Student: The surface this minibinder covers on a bacterial ADP-ribose pyrophosphatase is largely loops, with aromatic and acidic side chains among them.

The target is: MSQAPIKYCPQCGSFTINQPLDGLERIQCGVGCGYVHWDNPTPVVAAIVEYNGQVLLARNAQWPEGWFALITGFLEKGESPEQSVIREVKEELNLEGVITEFVGNYSFYQANQLLIVFHVTATGSIKLNEELVEYKLQNKEDVVPWDMGTGPAIKDWLAAQLQ

The starting binder is: ESERERRRREALSRFLYELVEYLSERNPYWRPFDQPPQGVSEEAILRWLRKNGLDEFAEELERIFREVDEEVAAQ

Modelled complex:
């Protein structure tokens, strides 16, 4: 899976080249300043938010109508995944969250992301920020798991609830 | 869900995997949607593609759906 090519070395400003390093093609500085573009997966936190006993799903303002998913956000420098997921729940929903479970780590290869997924119980009055346009609350038995992105995480969590 | 609906949903899923890769390649901080559109209007998806300047993807999706419909009708 590829990222958009980096054309210029961010360390020295020269053109980049793509050549072997440790058995993989990697974008590197073309004049040998030592820069390597490692293209590491981006860490993203995700919350299965439970509010008044129901699962909360939300639609991002930039998504098609009818598309709902977990609350997600990018992990920031200097915060733990736990701090990040609670911050995202507060920022996007105006809710106070408590982590009750670490669901797992999931790969979203198509987006080159590492998804770090928690179950979060949340209280307060829902108020969406500008990133979200709508939400829905669903009973666990009504949530239909999906395959891409956060889908495997909620599928695993739902399966554990029924045992 | 009918056989036609199932086949179209599966084709849409494969199409969306390619679309997410394309958009993420252009902007790695793009916020990808990740829920496959079970029960989501195909017209809403096509409108979204066209609204976002992805007309070639919309045409491709329409071709894919026509191919599925022809395959189902031939059975």
């Amino acid at each position: 899976m590829s990222q958009a090519p980096i054309k210029y070395c961010p360390q020295c400003g020269s053109f980049t080249i793509n050549q072997p390093l440790d058995g993989l093609e990697r974008i590197q500085c073309g004049v040998g300043c030592g820069y390597v573009h490692w293209d590491n997966p981006t860490p993203v936190v995700a919350a299965i938010v439970e509010y008044n006993g129901q699962v909360l799903l939300a639609r991002n303002a930039q998504w098609p109508e009818g598309w709902f998913a977990l609350i997600t956000g990018f992990l920031e420098k200097g915060e733990s995944p736990e701090q990040s997921v609670i911050r995202e729940v507060k920022e996007e929903l105006n809710l106070e969250g408590v982590i009750t479970e670490f669901v797992g780590n999931y790969s979203f290869y198509q987006a080159n992301q590492l998804l770090i997924v928690f179950h979060v119980t949340a209280t307060g009055s829902i108020k969406l920020n500008e990133e979200l346009v709508e939400y829905k609350l669903q009973n666990k038995e009504d949530v239909v798991p999906w395959d891409m992105g956060t889908g495997p995480a909620i599928k695993d969590w739902l399966a554990a609830q029924l045992q | 869900e009918s056989e036609r609906e199932r086949r179209r949903r599966e084709a849409l899923s494969r199409f969306l995997y390619e679309l997410v890769e394309y958009l993420s390649e252009r902007n790695p901080y793009w916020r990808p949607f990740d829920q496959p559109p079970q029960g989501v209007s195909e017209e809403a998806i096509l409108r979204w593609l066209r609204k976002n300047g992805l007309d070639e993807f919309a045409e491709e999706l329409e071709r894919i759906f026509r191919e599925v419909d022809e395959e189902v009708a031939a059975q």

How do they meet?

Tutor: The binder's first helix lies against target W67, F108, Q110 and M148, a long loop reaches across the site, and the second helix meets the target loop around P64. All structures and outcomes here are computed, with no experimental support. Each candidate carries binder mutations and is compared with the parent, the best design so far.

Student: Do R31K and Q35V leave affinity intact?

Tutor: Yes, predicted affinity is intact, and the parent stays. In the binder's loop, lysine keeps arginine's positive charge and its salt bridges to target E92 and E131. Valine rests against target W67 and M148, where glutamine only grazes the surface.

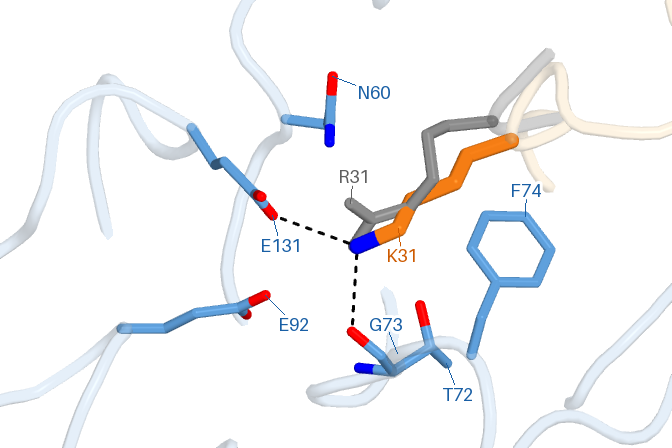
R31K near target T72, F74, E92 and E131, with the old side chain gray, the new one orange and target residues blue. The close-ups each come from a single predicted structure, whose polar contacts are dashed; the description keeps to bonds found in a majority of the models.

Student: What consequence do Y17R, V20I, E25D and P36I have?

Tutor: Essentially none for predicted binding, so they are dropped. On the first helix, arginine and isoleucine preserve packing against target Q110 and M148, and arginine adds a salt bridge to target D147. Binder position 25 stays peripheral, while I36 loosens contact with target W146.

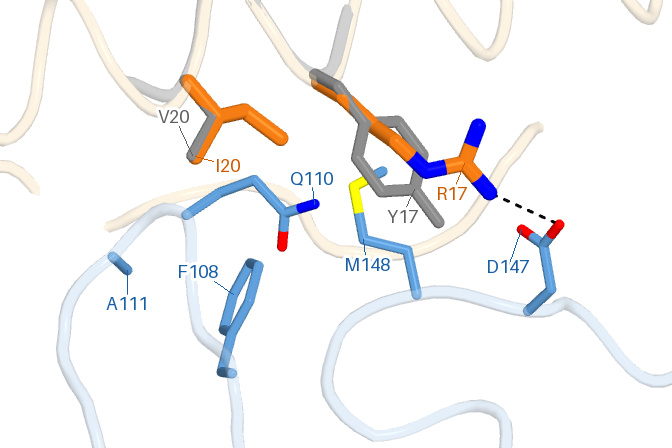
V20I and Y17R beside target F108, Q110, D147 and M148.

Student: True or false: R31H with P37N would cost some binding.

Tutor: False; predicted binding is retained, and the parent stays. The shorter histidine leans on target F74 and gives up the salt bridges to E92 and E131, suggesting they are dispensable in this design. Binder position 37 remains marginal.

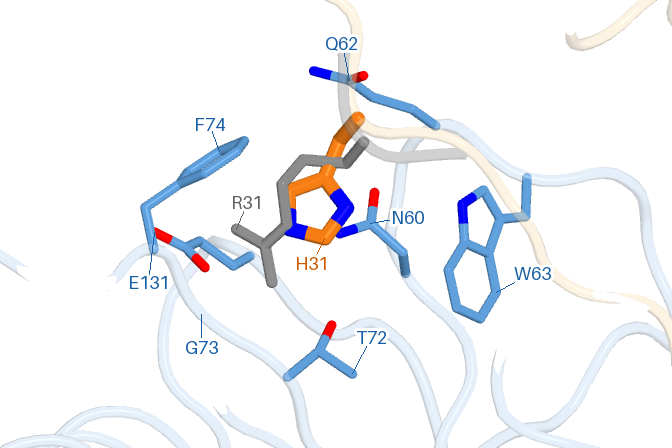
R31H among target W63, T72, F74 and E131.

Student: Is the candidate with E25K and R47F worse at binding than the parent?

Tutor: No, it is predicted to be equivalent, and neither mutation is kept. Binder position 25 still only brushes the target's N-terminus. The second helix loses its salt bridge to target E65 without evident cost.

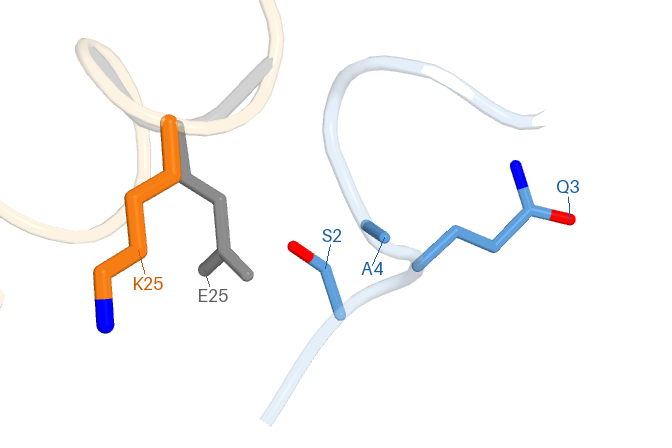
E25K near target S2, Q3 and A4.

Student: Verdict on D34E with P36D?

Tutor: Beneficial, by prediction; this becomes the parent. Binder E34 keeps hydrogen bonding to target T150, and its side chain now bonds to target W146, plausibly through its extra reach. Binder D36 touches that tryptophan less than proline does. Neither mutation can be credited alone.

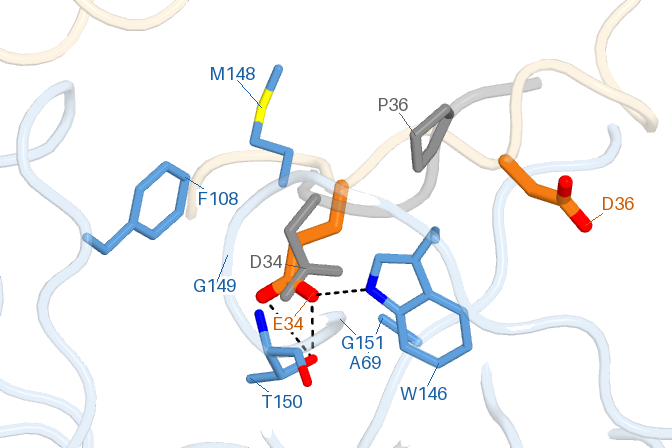
D34E and P36D with target A69, W146 and T150.

Student: Is L16Q with F33E an upgrade over the parent?

Tutor: No, it is a large predicted downgrade, with no reliable placement on the target. In the parent, binder L16 and F33 both cover target W67, and F33 also meets target W63 and P64. Polar replacements probably suit these hydrophobic rings poorly.

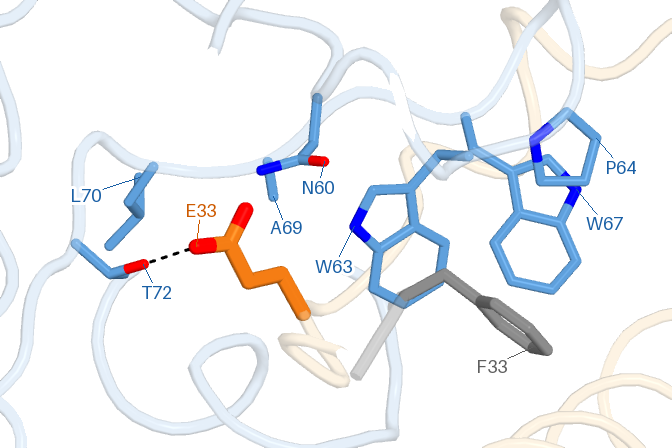
F33E beside target W63, P64 and W67.

Student: Do S24H and F33I leave affinity intact?

Tutor: No, predicted affinity drops. Histidine on the first helix adds a hydrogen bond to the backbone of target A111, but isoleucine keeps only target W67, losing W63 and P64. The shorter, branched side chain may be unable to span that patch.

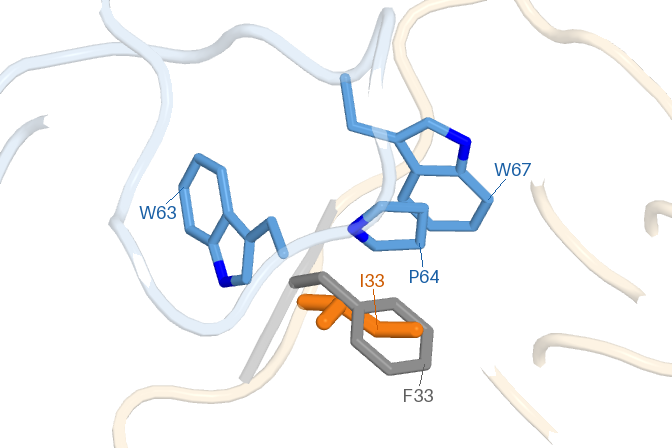
F33I against target W63, P64 and W67.

Student: What do E34M and W48L do to binding?

Tutor: Predicted binding becomes much weaker, and no dependable complex emerges. Methionine cannot reproduce glutamate's hydrogen bonding to target T150, and leucine lacks the ring with which binder W48 bonds to target Q62 and covers P64. Either loss could matter.

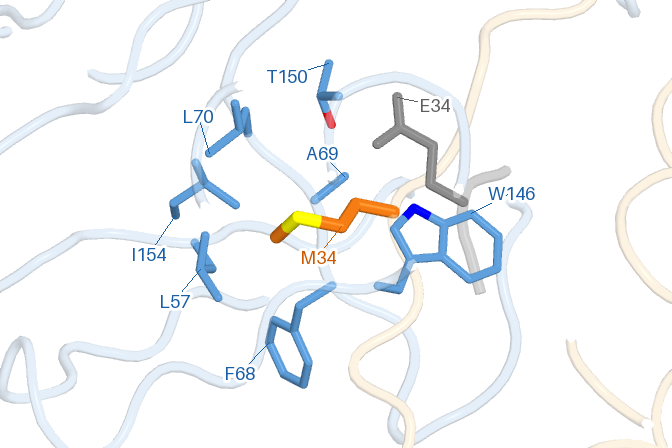
E34M near target A69, W146 and T150.

Student: True or false: S13K, F33M, Q35G and P37Y would cost some binding.

Tutor: False; predicted binding improves, and all are carried forward. Flexible methionine covers the same target patch as phenylalanine. Tyrosine, replacing an unengaged proline, lies against target W67 and M148 and hydrogen bonds to D147. Glycine sheds glutamine's packing on target W67 but may let the loop settle, since binder D36 now pairs backbones with target F68. Binder K13 makes no lasting contact here.

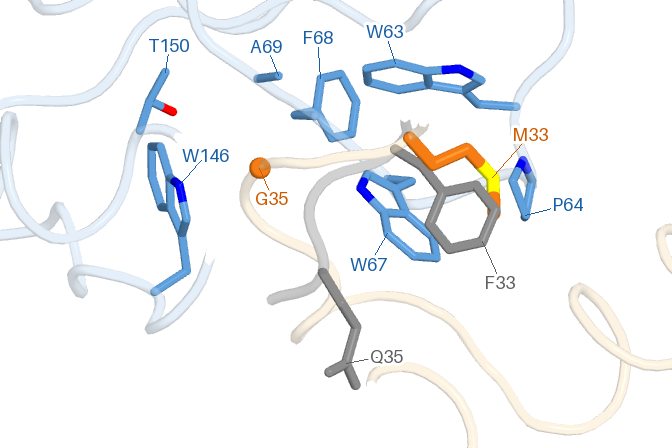
F33M and Q35G amid target W63, P64, W67 and F68.

Student: Is the candidate with G35V and D36N worse than the parent?

Tutor: Yes, it is predicted to be far worse. Valine gains packing on target M148 and asparagine bonds to target F68, but the backbone pairing there disappears, as does binder Y37's contact with target W67. Valine at 35 is tolerated in the starting design, so the trouble may be D36N or this remodelled loop.

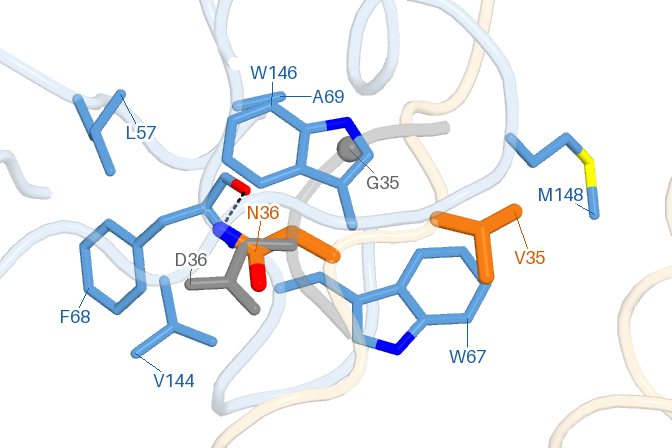
D36N and G35V beside target F68, W146 and M148.

Student: Verdict on R26E with D36R?

Tutor: Strongly detrimental in the prediction, leaving the binder's position uncertain. Both reverse a charge: in the parent, binder R26 touches target Q3, and binder D36 sits against target F68 and W146. Bulky arginine may disrupt that fit.

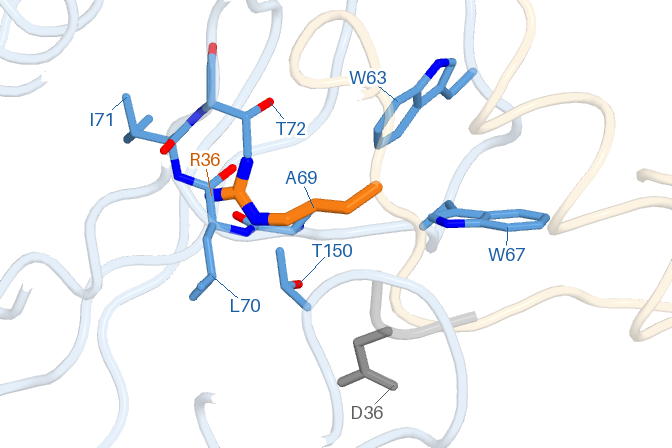
D36R laid onto the parent's pose, near target W63, W67, L70 and T150.

Student: Is P28L with V40K an upgrade?

Tutor: No, it is a predicted downgrade. Binder position 28 stays off the target, while lysine abandons valine's packing on target G66 and W67. Binder E34 and D36 also lose contacts, suggesting the loop shifts.

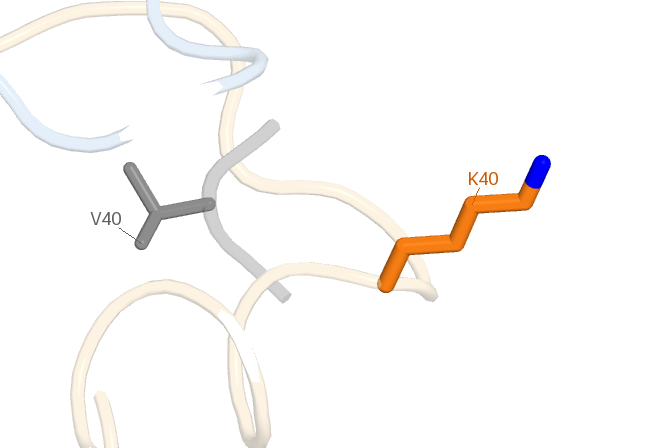
V40K, with the parent laid onto the candidate's pose.

Student: Do L16I and Q38H leave affinity intact?

Tutor: Predicted affinity actually increases, making this the parent. Isoleucine retains leucine's contact with target W67. Histidine trades glutamine's hydrogen bond to the backbone of target V144 for packing on V144 and W146, and binder E34 regains its bond to that tryptophan. Ring packing may contribute.

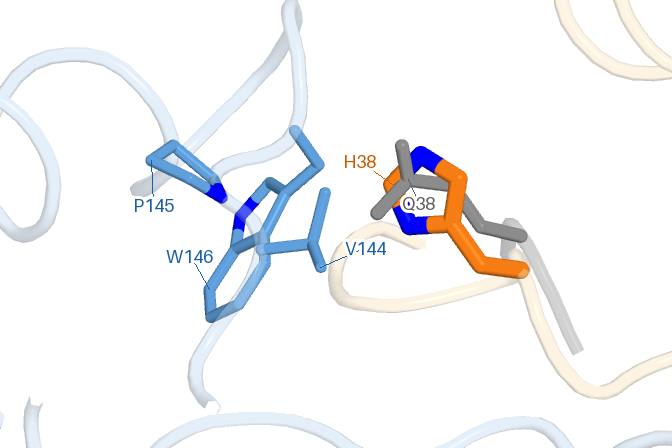
Q38H alongside target V144, P145 and W146.

Student: What consequence do G39P and R47I have?

Tutor: Predicted binding becomes far weaker, without a trustworthy docked arrangement. Isoleucine cannot form the salt bridge to target E65, but the R47F candidate tolerates that loss. Suspicion therefore leans toward proline, which may restrict the loop where glycine skims target E65 and G66.

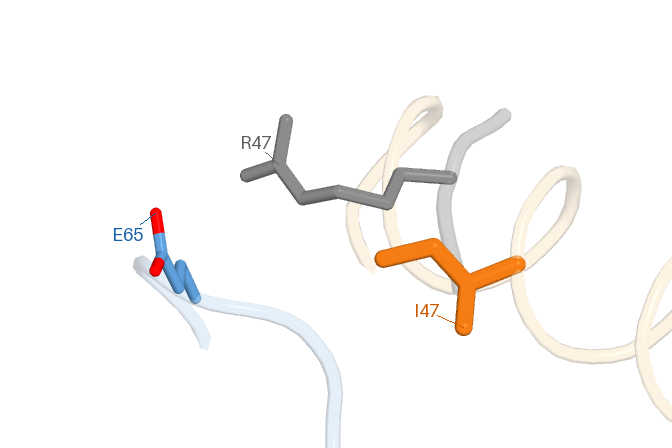
R47I laid onto the parent's pose, near target E65.

Student: True or false: Y29K with P32K would cost some binding.

Tutor: False; it gains predicted binding and becomes the parent. Proline's packing on target F108, A111 and Q113 gives way to a lysine that bonds to the backbone of target T72 and forms salt bridges with E92 and E131, taking over from binder R31. Position 32 may present the charge better. Binder K29 merely grazes target Q62, while binder W30 and Y17 gain hydrogen bonds to the target's backbone.

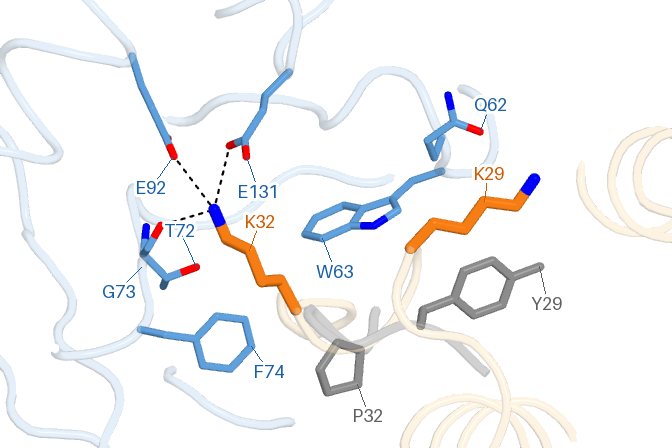
P32K and Y29K with target Q62, T72, F74, E92 and E131.

Student: Is the candidate with D36L and V40L worse than the parent?

Tutor: Yes, predicted binding is far worse. Binder L36 loses the backbone pairing with target F68, and binder L40 keeps target W67 but leaves P64 and G66. Binder Y17 also lets go of target D147. Added hydrophobicity apparently cannot replace the loop's fit.

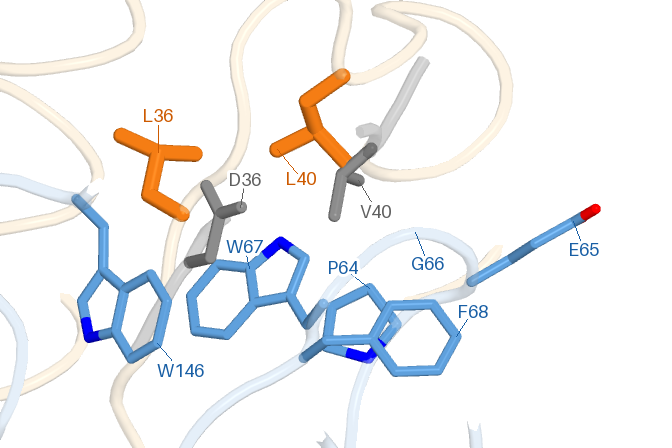
D36L and V40L near target P64, W67, F68 and W146.

Student: Which design is best overall?

Tutor: The parent that gains Y29K and P32K, which is predicted to bind far better than the start. It also carries S13K, L16I, F33M, D34E, Q35G, P36D, P37Y and Q38H.

Its sequence is: ESERERRRREALKRFIYELVEYLSERNPKWRKMEGDYHGVSEEAILRWLRKNGLDEFAEELERIFREVDEEVAAQ

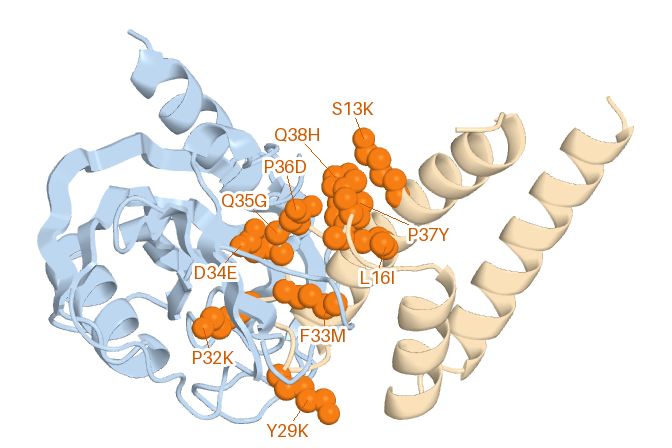
The final complex, with the target pale blue, the binder pale orange and side chains that differ from the start as orange spheres.

Student: What does this target want from a binder?

Tutor: The predictions favor hydrophobic cover for target W63, P64 and W67: leucine or isoleucine at binder position 16, methionine or phenylalanine at 33, valine at 40 and tryptophan at 48. Along the binder's loop, they favor lysine at 32 facing target E92 and E131, glutamate at 34 bonding to target T150, and glycine then aspartate at 35 and 36, beside target F68. Rings at binder 37 and 38 suit target M148 and W146.

They disfavor polar replacements in the hydrophobic cover, isoleucine at 33, proline at 39, and replacing binder E34, D36 or W48. Since the mutations come in groups, each of these preferences remains an inference.